# Mutating a nanobody against a Bacillus TetR-type regulator

The target is a Bacillus transcriptional regulator with a TetR C-terminal domain of the Firmicutes type. Its binding site is mostly helical, mixing hydrophobic and polar side chains, and includes the end of the chain.

Target sequence: MVHRTTFYKHFEDKDALLAFGFEKYQEEASTIPLLDRLSKPFQVMEQFLHQKEISEIFESQIDDEQFSKFVHSHTREMKKQENQELNRICKSHTLPDELIIEFYSGVITTLSAWWFQKKKSVSAEEMDRYFQQMID

Starting nanobody, 120 residues, numbered sequentially: EVQLAESGGGLVEPGGSLRLSCAASGRTISIYRMGWGRQAPGKQRELVATISNSRSTEYVDSVKGRFTISRDNAKNTVYLQMNSLKPEDTAVYYCNAALKVLGRDVPESWGQGTQVTVSS

Structure prediction before any mutation:
């Protein structure tokens, strides 16, 4: 399609395309209270994905290895920032911060990949229930 | 925010039984770790039983084998079955909801409490 080809030419650098999508995700997520973001990541993600320009970026890149690595890296950075914020509010935990960040980043990216591979046949609410059971 | 309402408290003789209920509203309890705490006169509140969203349970030693916590997510309700009650179980019992976030249980809500009195 001419429009799809033109769209990708505006983001000739894959890094720029991925950064644009992640920046939009971070903007949306920042409007949601921290505990909701942390406890319901898939419902938060679903709010983001209903936007057409963001959905198009994700669908065009879903099978790309560079996309997967980029998403994981940026998810890790988001979890680092959220963990720092939570440490200011709740000081009680015994696990190393780096381990918490790595674990939750891996869980979110792995469950996200599975969810998209299944064509999002499971609701965001159900994905959040799966997530909470796995981290329990 | 989840709202919690306890019921089922009352006066019971030593050795008796009571079943406490905690009705939740405002949010579904499916992702919450639920629990029961109690506060005896002049003492600090202590969490005595918890049940995870995967139904794993934990109890303090003083109630283990006598109390059973359970949940019915479809009814948005948590229960505490208390058997072989002792005078030292006398307290106001509070329902609790907490979220597991980044390796921590962060308490979000407590109920108003229901009185349990164990005496002759």
């Amino acid at each position: 399609m001419v429009h799809r080809t033109t769209f990708y030419k505006h983001f000739e650098d894959k890094d720029a395309l991925l950064a644009f999508g992640f920046e939009k995700y971070q903007e949306e997520a920042s409007t949601i209270p921290l505990l909701d973001r942390l406890s319901k990541p898939f419902q938060v993600m679903e709010q983001f994905l209903h936007q057409k320009e963001i959905s198009e970026i994700f669908e065009s890149q879903i099978d790309d290895e560079q996309f997967s690595k980029f998403v994981h890296s940026h998810t890790r950075e988001m979890k680092k920032q959220e963990n720092q914020e939570l440490n200011r509010i709740c000081k009680s935990h015994t696990l190393p911060d780096e381990l918490i960040i790595e674990f939750y980043s891996g869980v979110i990216t792995t469950l996200s990949a599975w969810w998209f591979q299944k064509k999002k046949s499971v609701s965001a609410e159900e994905m959040d229930r799966y997530f909470q059971q796995m981290i329990d | 925010e989840v709202q919690l309402a306890e019921s089922g408290g009352g006066l019971v003789e030593p050795g008796g039984s009571l079943r406490l209920s905690c009705a939740a509203s405002g949010r579904t309890i499916s992702i919450y770790r639920m629990g029961w705490g109690r506060q005896a006169p002049g003492k600090q509140r202590e969490l005595v039983a918890t049940i995870s969203n995967s139904r794993s349970t934990e109890y303090v030693d003083s109630v283990k084998g006598r109390f059973t916590i359970s949940r019915d997510n479809a009814k948005n309700t948590v229960y505490l079955q208390m058997n072989s009650l002792k005078p030292e179980d006398t307290a106001v019992y509070y329902c609790n909801a907490a979220l597991k976030v980044l390796g921590r249980d962060v308490p979000e809500s407590w109920g108003q409490g229901t009185q349990v009195t164990v005496s002759s």

All structures and binding verdicts here come from computation, not experiment.

Initially, the nanobody's CDR1 forms salt bridges from R27 to target D36 and from R33 to target D136. In CDR3, V101 and L102 rest against target L38 and L86, while R104 hydrogen-bonds to target N83 and N87. Each step mutates the incumbent, the best design so far. Mutated positions always belong to the binder.

## Step 1: D105->Y

D105 in CDR3 has no lasting contact with the target. With tyrosine there, the design is predicted to bind better and becomes the incumbent.

Y105 hydrogen-bonds to target D136. Binder K100 gains a hydrogen bond to the backbone of target I135, and binder V106 reaches target C90, although R33 loses its salt bridge. Removing a negative charge near an acidic target residue plausibly helps.

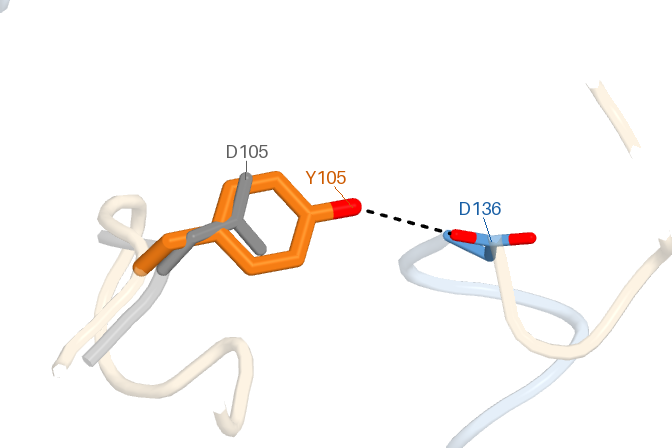
D105->Y beside target D136, with the old side chain gray, the new one orange and target residues blue. In every panel, a dashed line is a polar contact in that particular model; only those that persist from model to model count as bonds in the text.

## Step 2: N53->V, K100->Y, G103->Q

N53 in CDR2 lies against target D136. In CDR3, K100 bonds to the backbone of target I135, and the backbone of G103 bonds to target Y104. Predicted binding is about the same, so the incumbent stays.

V53 meets target Q132 and Q133, and Y100 covers target I135 and D136. Q103 keeps the backbone bond, adds another to target Y104, and touches target L95 and I100. Extra contacts alone evidently need not raise the score.

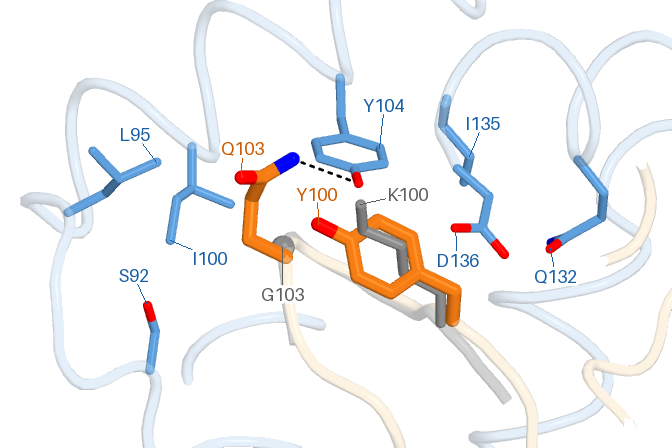
G103->Q and K100->Y near target L95, I100, Y104, I135 and D136.

## Step 3: S54->A, K100->H, R104->T

S54 in CDR2 hydrogen-bonds to target D136, and K100 to target I135. R104 bonds to target N83 and N87 while lying along L86, C90 and H93. The variant is expected to be a far weaker binder and is discarded.

H100 preserves its bond, A54 keeps only a backbone bond, and T104 touches just target S92. Threonine cannot match arginine's reach, a likely cause, though the lost serine hydroxyl may also matter.

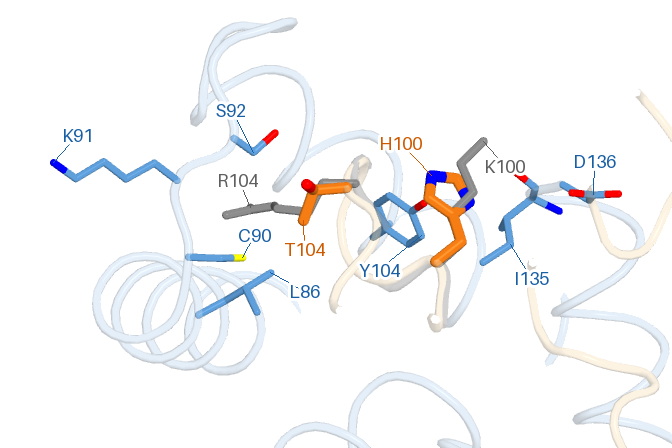
R104->T and K100->H near target L86, C90, S92 and I135.

## Step 4: R27->W, S52->G, G103->Q, R104->D

R27 pairs with target D36, close to the like charge of target K40. S52 in CDR2 bonds to target D136, G103 to target Y104, and R104 to the two target asparagines. This combination is predicted to bind much worse and is dropped.

No reliable pose emerges, so new contacts are unknown. Losing both arginines and a hydroxyl probably removes too much polar anchoring.

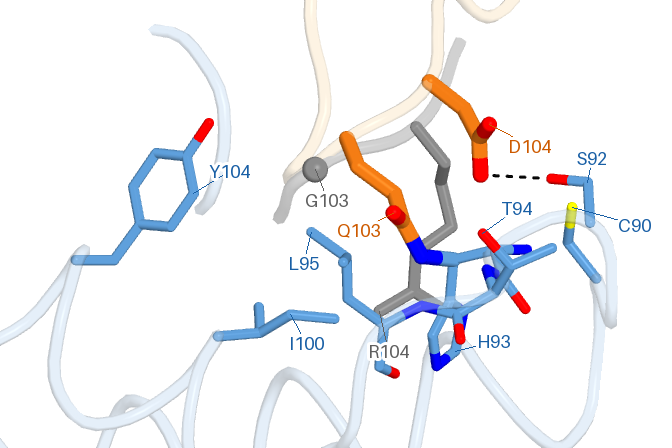
R104->D and G103->Q near target C90, H93, L95 and Y104.

## Step 5: S52->T, G103->K, R104->T

The same S52, G103 and R104 bonds are in play. By the score, the variant is far inferior, and the incumbent stands.

The model cannot place it with confidence. R104->T is shared with step 3, suggesting that lysine next door does not replace the arginine.

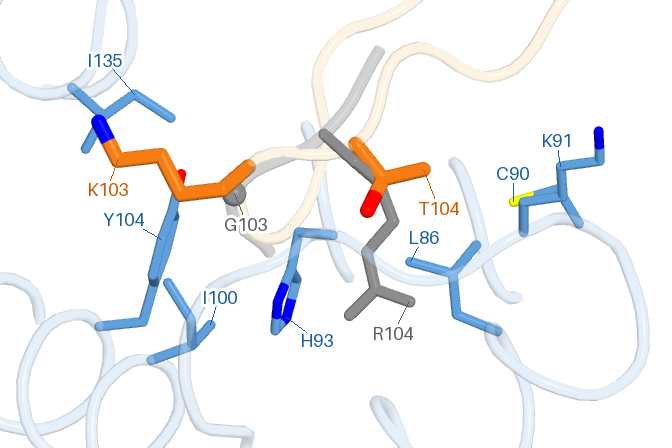
R104->T and G103->K near target L86, C90, H93 and Y104.

## Step 6: L102->A

L102 in CDR3 nestles among target L38, E82, N83, L86, I100 and Y104. With alanine, predicted binding is much weaker, and the mutation is rejected.

The pose becomes uncertain. This lone change isolates the leucine's importance: a methyl group probably leaves the largely hydrophobic pocket unfilled.

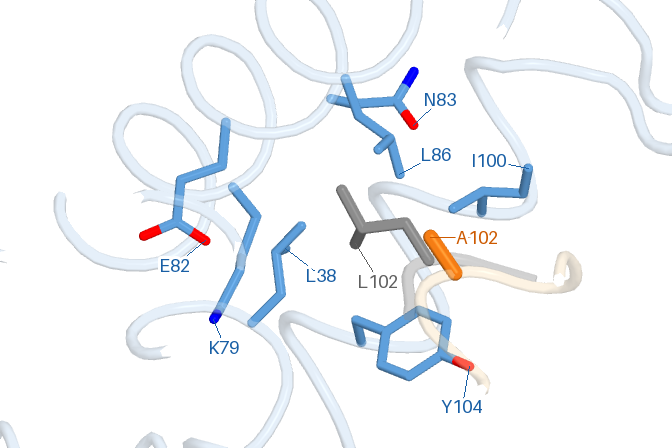
L102->A among target L38, E82, N83, L86, I100 and Y104.

## Step 7: N53->V, K100->Y, G103->Q, P107->I

The mutations of step 2 return, again altering contacts with target D136, I135 and Y104. They are joined by a change at P107, a CDR3 residue with no steady target contact. This design is superior by the score, and all four mutations carry forward.

Q103 repeats its earlier contacts, Y100 rests on target I135, and V53 only grazes the target. I107 makes no steady contact, yet it is the sole difference from step 2. Contacts do not explain the gain; replacing a rigid proline may let the loop settle differently.

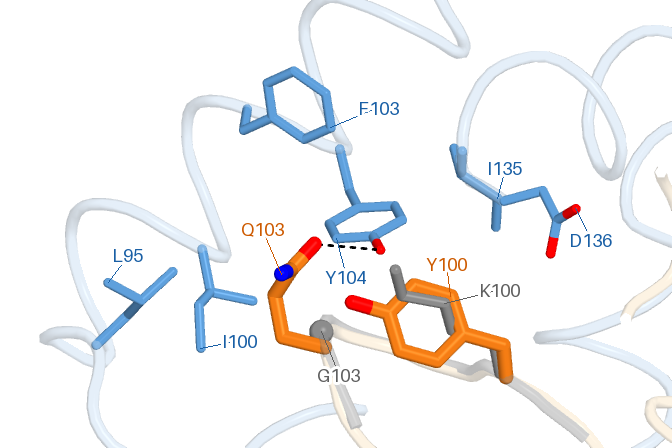
G103->Q and K100->Y near target L95, I100, F103, Y104 and I135.

## Step 8: Y100->K, V101->L, Q103->G

Y100 touches target I135, V101 touches target L38, S39 and L86, and Q103 engages target L95, I100 and Y104. The variant is predicted to bind about as well, leaving the incumbent in place.

K100 regains its bond to target I135, G103 keeps only the backbone bond, and L101 extends to target L35. Either Y100 and Q103 add little here, or the larger leucine offsets their loss.

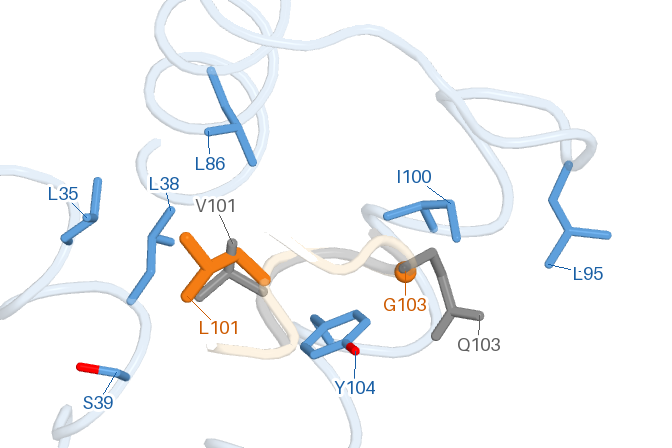
V101->L and Q103->G near target L35, L38, L86 and Y104.

## Step 9: V53->I, L99->G, L102->S, Q103->A

V53 brushes target Q133 and D136, and L99 in CDR3 touches target S39. L102 fills its pocket, with Q103 alongside on target Y104. A much weaker binder is expected, so nothing is kept.

There is no dependable pose. Given step 6, small, polar serine in the leucine's pocket could be explanation enough.

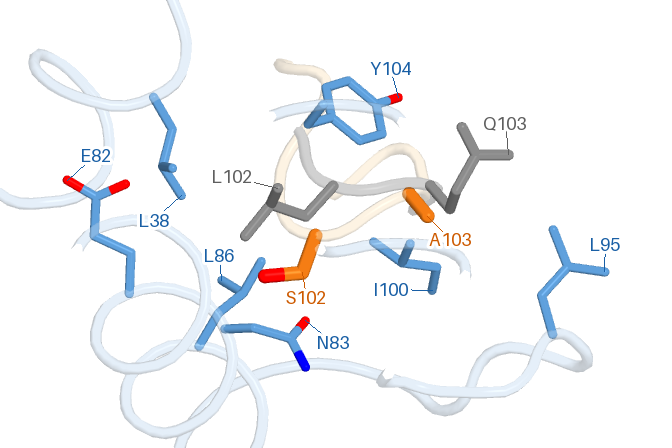
L102->S and Q103->A, overlaid on the incumbent's pose, near target L38, L86, I100 and Y104.

## Step 10: Y100->F, R104->M, Y105->F

Y100 rests on target I135, R104 bonds to target N83 and N87, and Y105 now only skims target C90 and D136. Predicted binding falls far below the incumbent's, and the variant is set aside.

Its placement is unresolved. Each mutation removes a hydrogen-bonding group; methionine offers some of arginine's length without its polar tip, which may be the main cost.

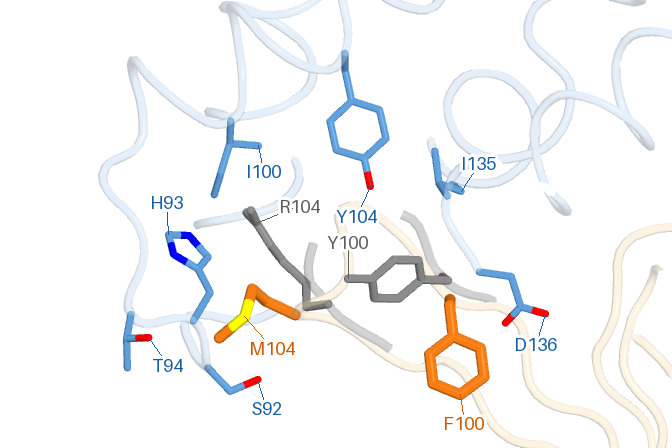
R104->M and Y100->F near target H93, Y104, I135 and D136.

## Step 11: R27->M, Y100->W, L102->V, V106->M

R27 pairs with target D36, Y100 touches target I135, L102 occupies its pocket, and V106 in CDR3 meets target L35 and C90. The result is markedly inferior by the score and goes no further.

No trustworthy pose is found. Valine may be too short for the pocket, though the lost salt bridge and bulkier substitutions confound that reading.

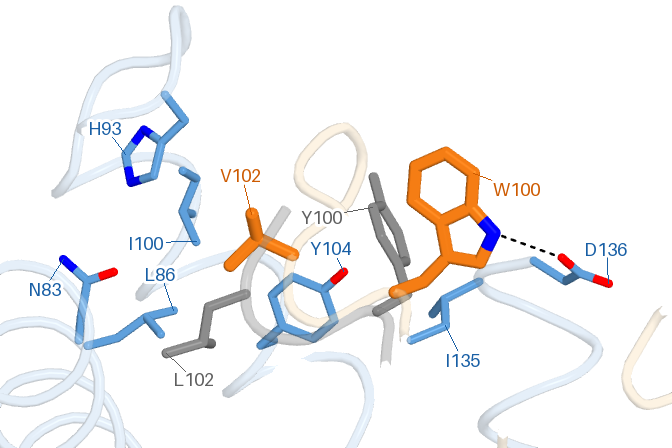
L102->V and Y100->W near target N83, L86, Y104 and I135.

## Step 12: V53->I, L102->F, R104->L

V53 has marginal contact, whereas L102 and R104 both lie against target N83 and L86. The variant is predicted to bind far worse, and the incumbent remains.

Its binding mode is uncertain. Phenylalanine may crowd the pocket, and leucine cannot make arginine's side-chain hydrogen bonds.

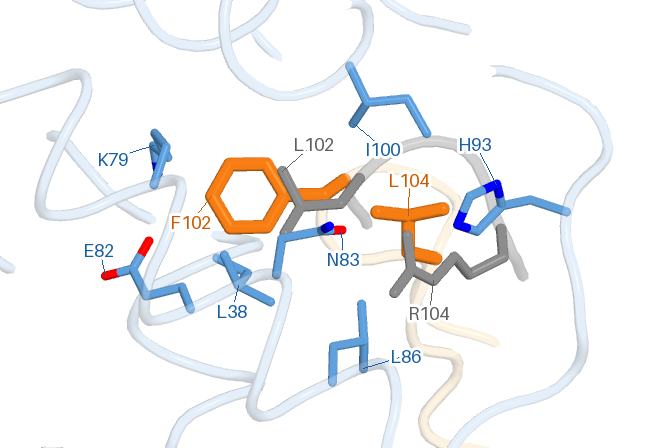
L102->F and R104->L, overlaid on the incumbent's pose, near target L38, N83, L86 and H93.

## Step 13: S52->T, S54->N, Q103->D, R104->G

Both serines bond to target D136, Q103 to target Y104, and R104 to target N83 and N87. Predicted binding is far weaker, so these mutations are dropped.

The model settles on no firm pose. Glycine removes the arginine side chain entirely, and aspartate may sit poorly against target L95 and I100.

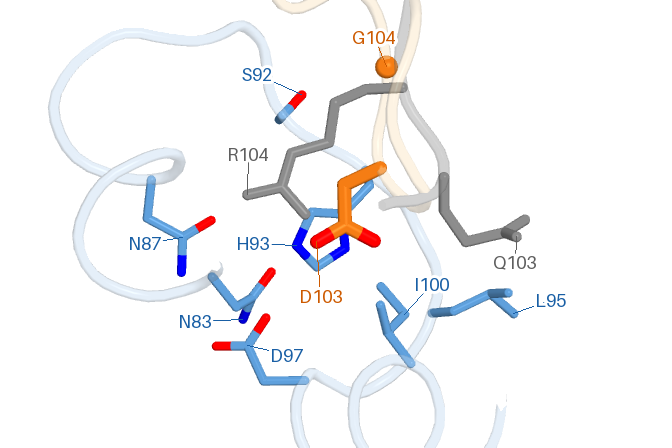
Q103->D and R104->G, overlaid on the incumbent's pose, near target N83, N87, L95 and I100.

## Step 14: V53->L, L99->F, R104->L, V106->W

V53 grazes target Q133 and D136, L99 touches target S39, R104 holds the asparagines, and V106 meets target L35 and C90. This design is expected to be a much weaker binder and is not retained.

Without a credible pose, the aromatic additions cannot be judged. Losing R104 is again a likely contributor.

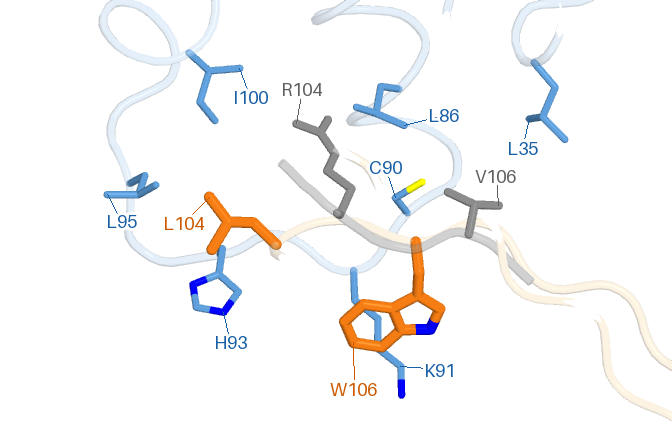
R104->L and V106->W near target L35, L86, C90 and H93.

## Step 15: S52->R, L99->N, V106->F

S52 hydrogen-bonds to target D136, L99 touches target S39, and V106 sits against target L35 and C90. Predicted binding is stronger, and this variant becomes the incumbent.

R52 forms a salt bridge with target D136 and bonds to its backbone. Binder R33 recovers its own bridge there, while S54 loses its bonds. F106 spans target L35, L86 and C90, and N99 has little contact. Charge pairing and fuller hydrophobic coverage may both help, but neither is isolated.

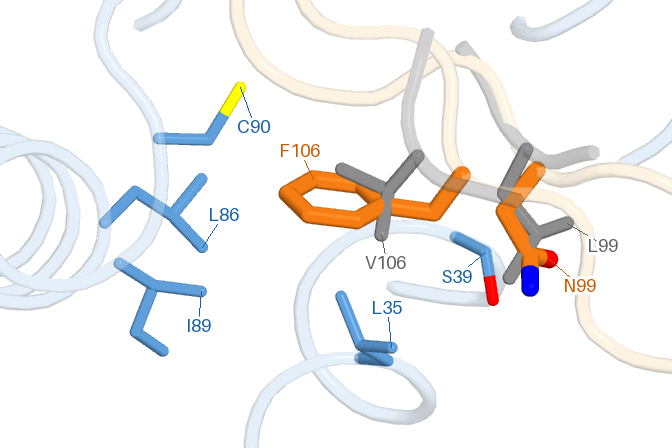
V106->F and L99->N near target L35, S39, L86 and C90.

## Step 16: R52->S, Y100->K, Q103->G

R52 pairs with target D136, Y100 covers target I135 and D136, and Q103 engages target L95, I100 and Y104. Restoring the original residues gives a design predicted to bind much worse, so the incumbent stays.

S52 and S54 hydrogen-bond to target D136, but the salt bridges from positions 27, 33 and 52 disappear. Step 8 tolerated the other two reversions, which points to R52, although the background differs.

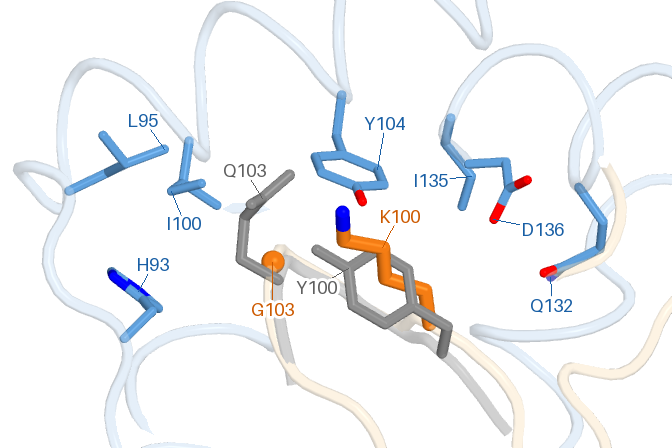
Q103->G and Y100->K near target L95, I100, Y104, I135 and D136.

## The resulting design

The overall best comes from step 15 and carries S52->R, N53->V, L99->N, K100->Y, G103->Q, D105->Y, V106->F and P107->I. It is predicted to bind far better than the starting nanobody, with a confidently modelled interface.

Final sequence: EVQLAESGGGLVEPGGSLRLSCAASGRTISIYRMGWGRQAPGKQRELVATIRVSRSTEYVDSVKGRFTISRDNAKNTVYLQMNSLKPEDTAVYYCNAANYVLQRYFIESWGQGTQVTVSS

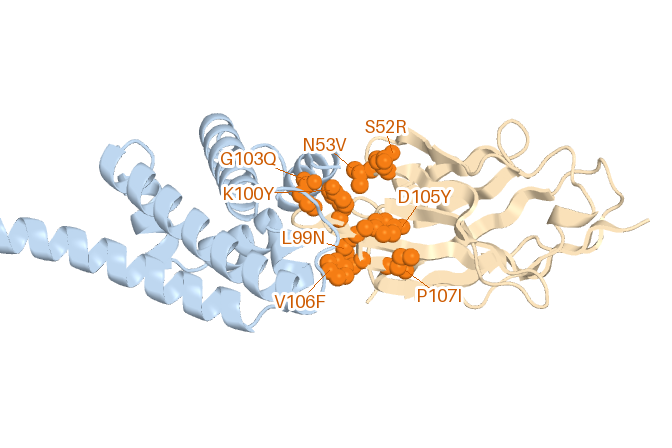
The final complex, with the target pale blue, the binder pale orange and side chains that differ from the start as orange spheres.

## What this target wants

The predictions favor leucine at binder position 102, filling the pocket around target L38, L86, I100 and Y104. They also favor arginine at 104, long enough to lie along target L86 and bond to N83 and N87. Every variant replacing either scores far lower, though only L102->A is tested alone.

Around target D136, the models prefer positive charge from binder R33 and R52, and tyrosine over aspartate at 105. Binder R27 pairs with target D36. Hydrophobic residues at 101 and 106 cover target L35, L38 and L86, and isoleucine at 107 appears to help indirectly. Positions 53, 100 and 103 seem more tolerant.

On these predictions, avoid shrinking L102, stripping R104 of its length or polar tip, and trading salt bridges at target D136 for neutral hydrogen bonds.